Engineer: A glycine on a helix leaves backbone exposed at this site on the target, a dinitrogenase iron-molybdenum cofactor protein from Pseudomonadota.

Target: MAVTTVALTMQNKREITEHAGKCRNFLLVRFDRGQEVDRNWVKLSLEETFSQWGAPLPPGLDGIDALITRSAGPGLQLRLAAQKVRALITDISDPEQALGMFHRGELSAPIPSPWSPVIASHEGCGGHDCGCKH

Starting nanobody, numbered sequentially rather than by an antibody scheme: EVQLVESGGGLVQAGGSLRLSCAASGFTVSKYYMYWYRQAPGKEREWVAAILPLGEIYYADSVKGRFTISRDNSKNTVYLQMNSLKPEDTAVYYCNVDDDDYGDDPFNYWGQGTQVTVSS

Co-folded model of the target and the binder:
């Protein structure tokens, strides 16, 4: 049984919010074969947020497949990638709209901010000489 | 006042090594997300390496195995050890700090950069 679990950063419990690293309220939504089957809230203590928690994922967020948020710093994005969690950064504030798009495979990241990192692909580090001379 | 001052750049032959330093003031490096970025002429700035507050370390695929990020908390300094340098590593290298909180009032500062030039 392949259940897909997505977490949404919803600090105000109304809309998808910014600041994923400091977020304490998450809506978890579970899909089975493309159909929502469950949802629940997870509330983190101040010590359990992504920015404070030393383990790869905070308690209650282990096993998620994706995180939908308005913003996440490059450090969190790197951690999520290492855990095979998709970071879906969106300008959509309505959680039902975002969930609908996620379910249909239509949710994509917004245009990166000037300080968002470009996460390197897995293609190998080659020893080839190329580049600029001074 | 928050400052990041990179040093250690220069001209080096392919296969050589350089160690970059990022001396920080106005904040404690171990409390924040510290990054190295680089920008080659005519290219967009690209991320190179990160060290997170609790010690997690990540690298871009293009530098894995050749570059090592580290920090010395007693000197409030972050380093980038660059080994087996290639001409494609030629760029201005920037140190960056943020609190990983992208919102209305982010803590995000950049140094002025240090030039690294790798000749064949």

Analyst: That is the target's Gly75. Every structure and outcome here is computed, not measured. Each design edits the nanobody and faces the reference, the best so far.

Engineer: Take glycine 103 to tyrosine and proline 106 to isoleucine in CDR3. Gly103 grazes target Glu18 and His19; Pro106 rests on target Trp115. Is this predicted to bind better?

Analyst: No, worse, with no reliable pose. Replacing both glycine and proline may reshape the loop.

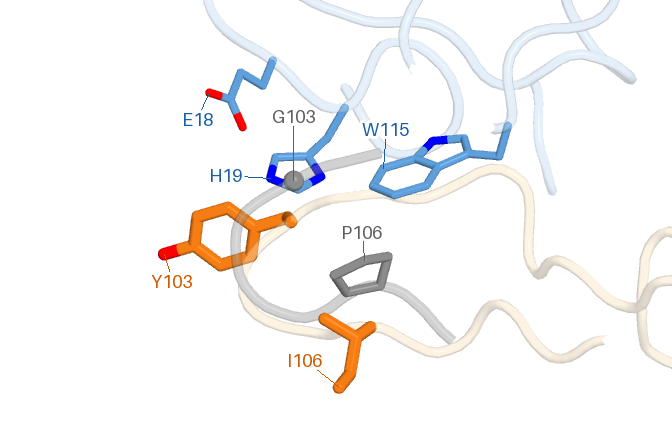
Glycine 103 to tyrosine and proline 106 to isoleucine near Glu18, His19 and Trp115, with old side chains gray, new ones orange and target residues blue. The close-ups each come from a single predicted structure, whose polar contacts are dashed; a bond that most other predictions lack is treated as absent in the text.

Engineer: Try glutamate 56 to glutamine, aspartate 101 to glutamine and aspartate 104 to tyrosine. The first two form salt bridges with target Arg79 and Lys22, respectively; Asp104 sits near the like-charged target Glu18. Does it hold on as well?

Analyst: Less well, by prediction, and its placement is uncertain. Losing salt bridges may outweigh relieving repulsion.

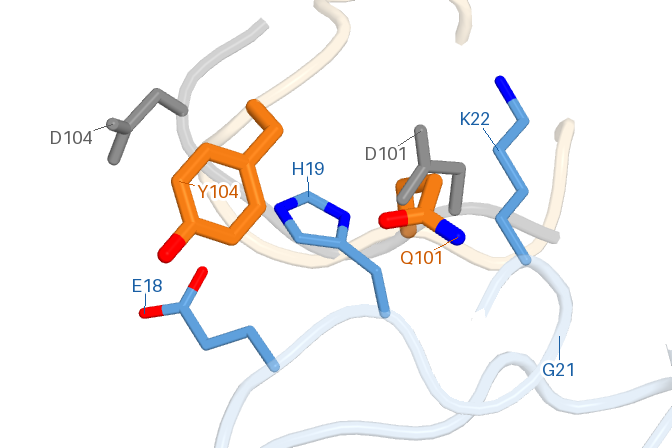
Aspartate 101 to glutamine and aspartate 104 to tyrosine near Glu18, His19 and Lys22.

Engineer: Does it lose affinity with glycine 103 to arginine and asparagine 108 to tryptophan? The originals brush target Glu18 and His19, and Trp115, respectively.

Analyst: Yes, predicted affinity falls. Without a dependable pose, the cause is unclear.

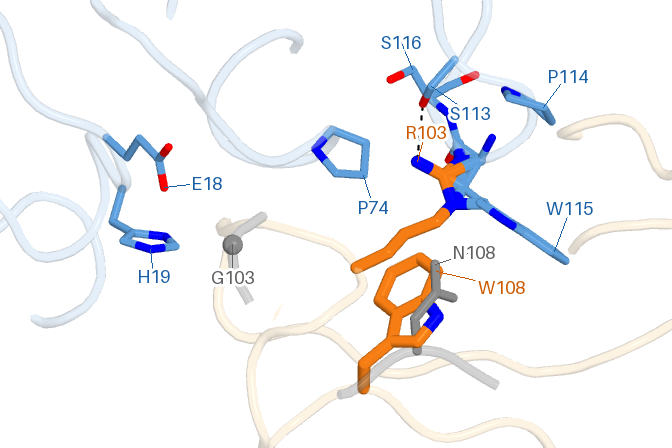
Glycine 103 to arginine and asparagine 108 to tryptophan near Glu18, His19 and Trp115.

Engineer: Consider tyrosine 35 to tryptophan in CDR1 and leucine 54 to phenylalanine in CDR2. Tyr35 meets target Pro74 and hydrogen-bonds to Gly75's backbone; Leu54 skims target Gln52 through Gly54. A better binder?

Analyst: Yes, predicted far better, and it becomes the reference. In a shifted pose, Trp35 covers target Pro74, Gly75 and Leu78, while Phe54 lies against Gln52 and Gly54. Broad rings probably suit these glycine-bearing surfaces, though neither edit is isolated.

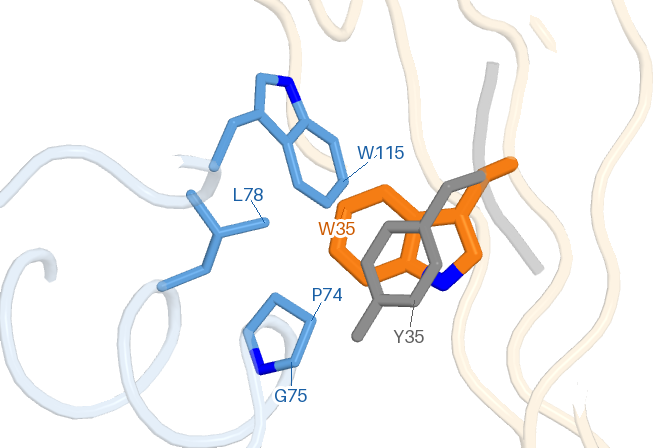
Tyrosine 35 to tryptophan beside Pro74, Gly75 and Leu78.

Engineer: Now aspartate 100 to glutamate and tyrosine 102 to arginine. Asp100 hydrogen-bonds to the target backbone at Gly75 and Leu76; Tyr102 grazes target His19 and Ser71. Does the grip hold?

Analyst: No, it is predicted far weaker, without a settled pose. Aspartate plausibly caps the start of that helix, where glutamate could overreach.

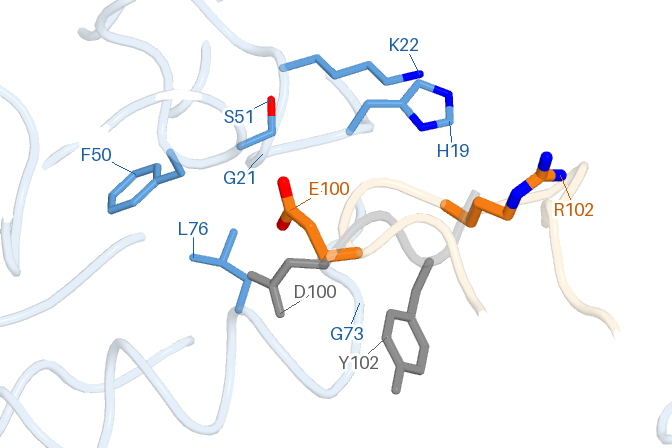
Aspartate 100 to glutamate and tyrosine 102 to arginine near His19, Gly73 and Leu76.

Engineer: Is affinity lost with aspartate 98 to glutamate and glycine 103 to alanine? They lightly touch target Pro74 and His19, respectively.

Analyst: Yes, the predicted loss is large. The pose moves, but both contacts stay light and don't explain the drop.

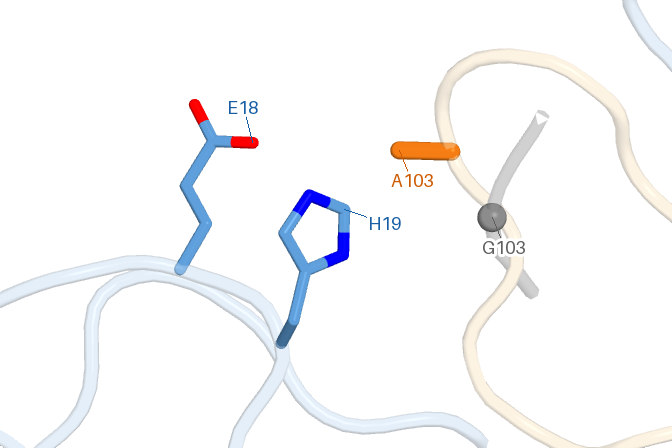
Glycine 103 to alanine near Glu18 and His19.

Engineer: Take tyrosine 33 to histidine, glycine 103 to proline and aspartate 104 to glutamate. Tyr33 lies on target Gly75, Gly103 brushes His19, and Asp104 has no lasting contact. Is binding better?

Analyst: Yes, predicted better, so this is the new reference. His33 stays on Gly75, Pro103 meets target Glu18, His19 and Ser71, and Glu104 skims His19. The pose shifts, and the binder's Tyr102 backbone hydrogen-bonds to His19 and Ser71. Proline may steady the loop.

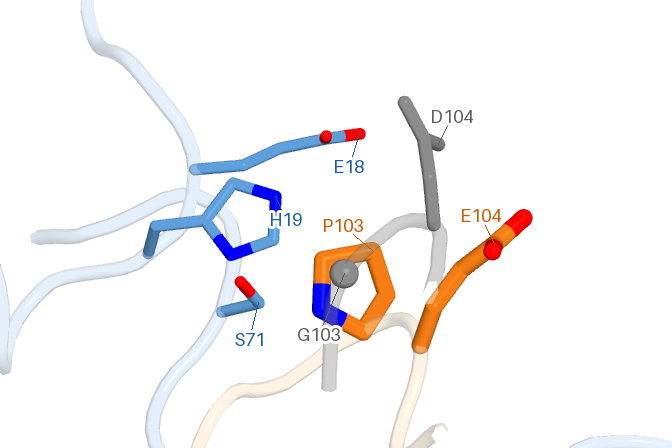
Glycine 103 to proline and aspartate 104 to glutamate near Glu18, His19 and Ser71.

Engineer: What about histidine 33 to phenylalanine and phenylalanine 54 to glycine? His33 contacts target Gly75; Phe54 spans target Gln52, Trp53 and Gly54. Does it hold on as well?

Analyst: No, far less well in the prediction, with no trustworthy pose. Removing the ring at 54 probably leaves that patch uncovered.

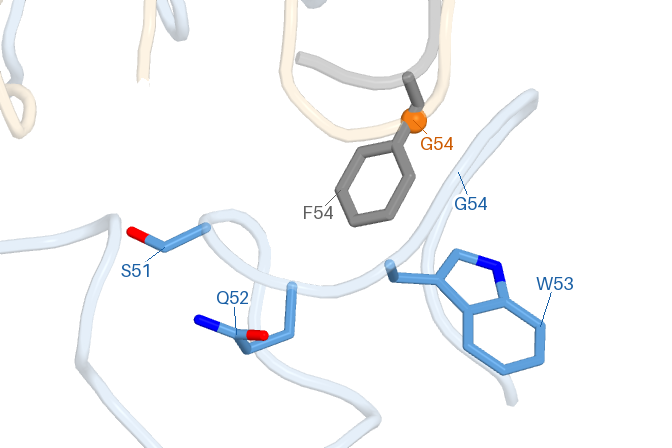
Phenylalanine 54 to glycine near Gln52, Trp53 and Gly54.

Engineer: Try leucine 52 to isoleucine and asparagine 108 to arginine. Leu52 sits against target Gly75 and Arg79; Asn108 grazes target Gly126. Does affinity drop?

Analyst: Yes, as modelled. Ile52 keeps Arg79 but leaves Gly75, and Arg108 brushes target Pro74. The shifted pose gains contacts elsewhere, but the binder's Asp101 and Tyr102 lose hydrogen bonds to target His19, which may explain the decline.

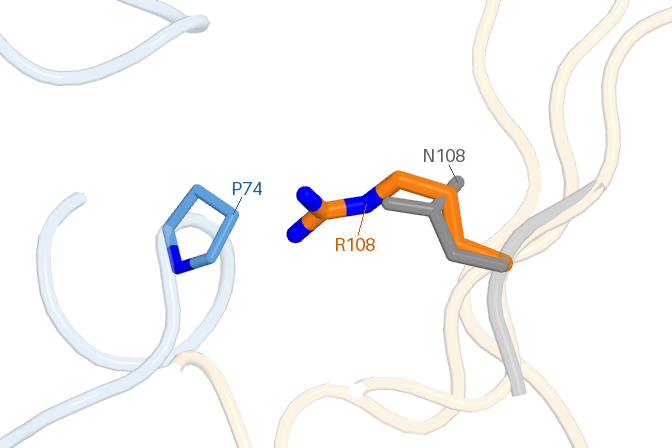
Asparagine 108 to arginine near Pro74.

Engineer: Consider proline 103 to glutamine and asparagine 108 to glutamine. Pro103 rests on target Glu18, His19 and Ser71; Asn108 skims Gly126. Is this the better binder?

Analyst: Yes, predicted better, and it takes over as reference. Gln103 only brushes target His19 and Lys22, and Gln108 makes no stable contact. The gain looks indirect: as the pose shifts, the binder's Asp101 trades its Lys22 salt bridge for new hydrogen bonds to target His19, Ser71 and Ala72's backbone.

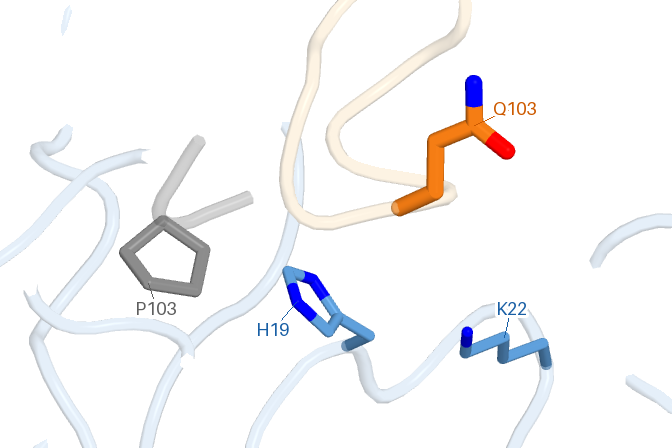
Proline 103 to glutamine near His19 and Lys22.

Engineer: Now leucine 52 to asparagine and aspartate 101 to glycine. Leu52 contacts target Gly75 and Arg79, and Asp101 makes those hydrogen bonds. Is the hold as good?

Analyst: No, it is predicted much weaker. Asn52 merely grazes Arg79, and Gly101 skims target His19 and Gly73. Losing both nonpolar contact and hydrogen bonding probably costs it.

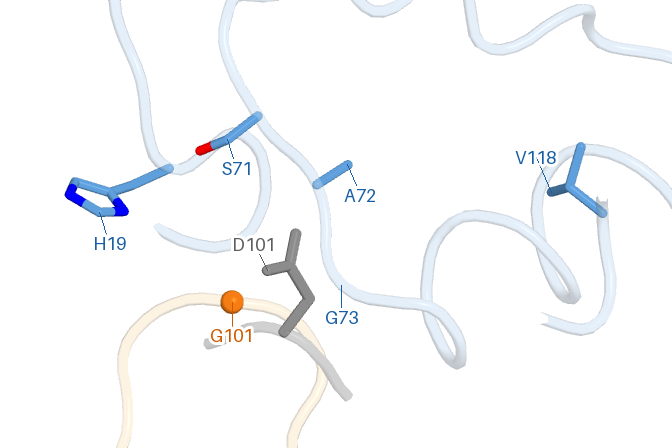
Aspartate 101 to glycine near His19, Ser71 and Ala72.

Engineer: Does it lose affinity with aspartate 101 to serine and glutamate 104 to serine? Asp101 bonds to target His19, Ser71 and Ala72; Glu104 brushes His19.

Analyst: Yes, predicted affinity falls sharply. Ser101 lies against target Lys22, Ser104 has no persistent contact, and CDR2 loses packing against target Arg79. Serine seems unable to replace the carboxylate's network.

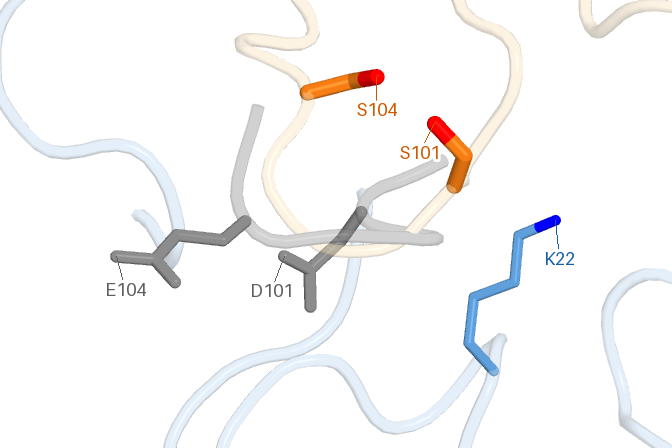
Aspartate 101 to serine and glutamate 104 to serine near Lys22.

Engineer: Take tyrosine 58 to tryptophan, aspartate 100 to histidine and aspartate 105 to leucine. Tyr58 rests on target Leu78 and Arg79, Asp100 bonds to the helix backbone, and Asp105 hydrogen-bonds to target His128. Better binding?

Analyst: No, predicted far worse, with no credible pose. Disrupting the helix cap could contribute, but the edits can't be separated.

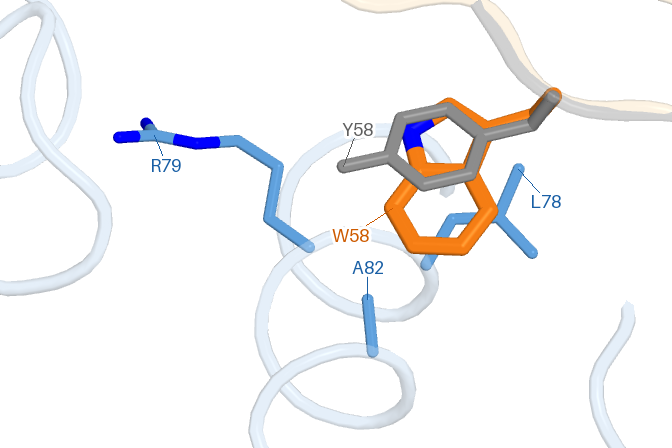
Tyrosine 58 to tryptophan near Leu78, Arg79 and Ala82.

Engineer: On this reference, does it hold on as well with histidine 33 to phenylalanine and phenylalanine 54 to glycine? The originals still cover target Gly75 and Gln52 through Gly54.

Analyst: No, the predicted hold is again far weaker and the pose unresolved. The rearranged CDR3 apparently can't compensate.

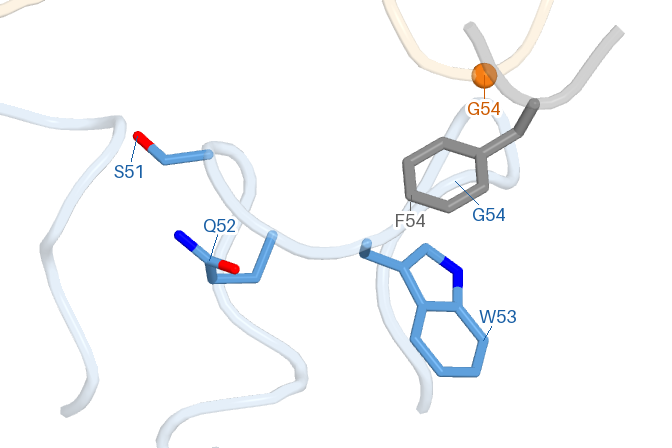
Phenylalanine 54 to glycine beside Ser51, Gln52, Trp53 and Gly54.

Engineer: Try tryptophan 35 to valine, phenylalanine 54 to serine and glutamine 103 to asparagine. Trp35 covers target Pro74, Gly75 and Leu78, Phe54 spans Gln52 through Gly54, and Gln103 grazes His19 and Lys22. Is affinity lost?

Analyst: Yes, a large predicted loss, with no firm pose. Small side chains probably can't cover what the rings do.

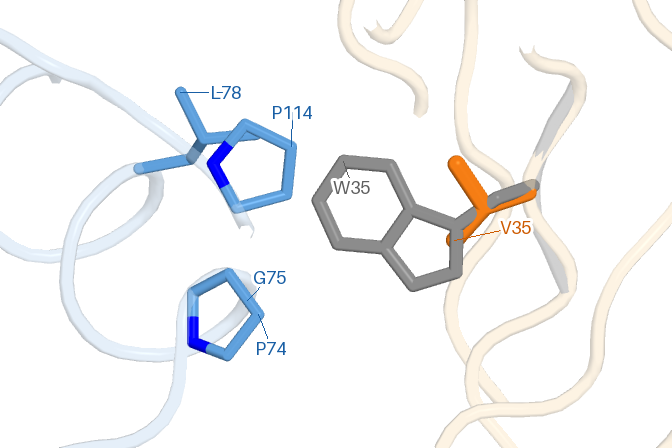
Tryptophan 35 to valine near Pro74, Gly75 and Leu78.

Engineer: Which design is best overall?

Analyst: The one carrying His33, Trp35, Phe54, Gln103, Glu104 and Gln108, predicted far better than the start, with a confidently modelled interface: EVQLVESGGGLVQAGGSLRLSCAASGFTVSKYHMWWYRQAPGKEREWVAAILPFGEIYYADSVKGRFTISRDNSKNTVYLQMNSLKPEDTAVYYCNVDDDDYQEDPFQYWGQGTQVTVSS

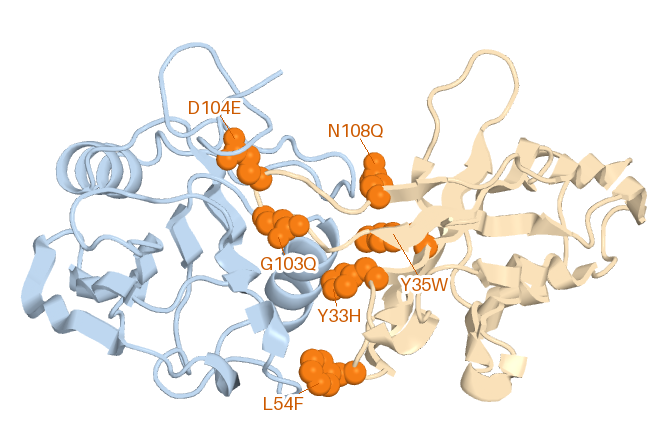
The final complex, target pale blue and binder pale orange, with side chains that differ from the start as orange spheres.

Engineer: What does this target want from a binder?

Analyst: The predictions favor broad aromatics at binder positions 35 and 54, covering the target's Gly75 helix and Gln52 through Gly54, with His33 and Leu52 also against Gly75. They favor short carboxylates in CDR3: Asp100 for the helix backbone, and Asp101 for target His19, Ser71 and Ala72. The binder's Glu56 pairs with target Arg79, and Tyr58 lies against Leu78 and Arg79. Position 103 accepts proline or glutamine in the right company. Since all edits come in groups, individual roles remain inferences, but the predictions argue against shrinking the rings at 35 and 54 or replacing Leu52, Asp100 or Asp101.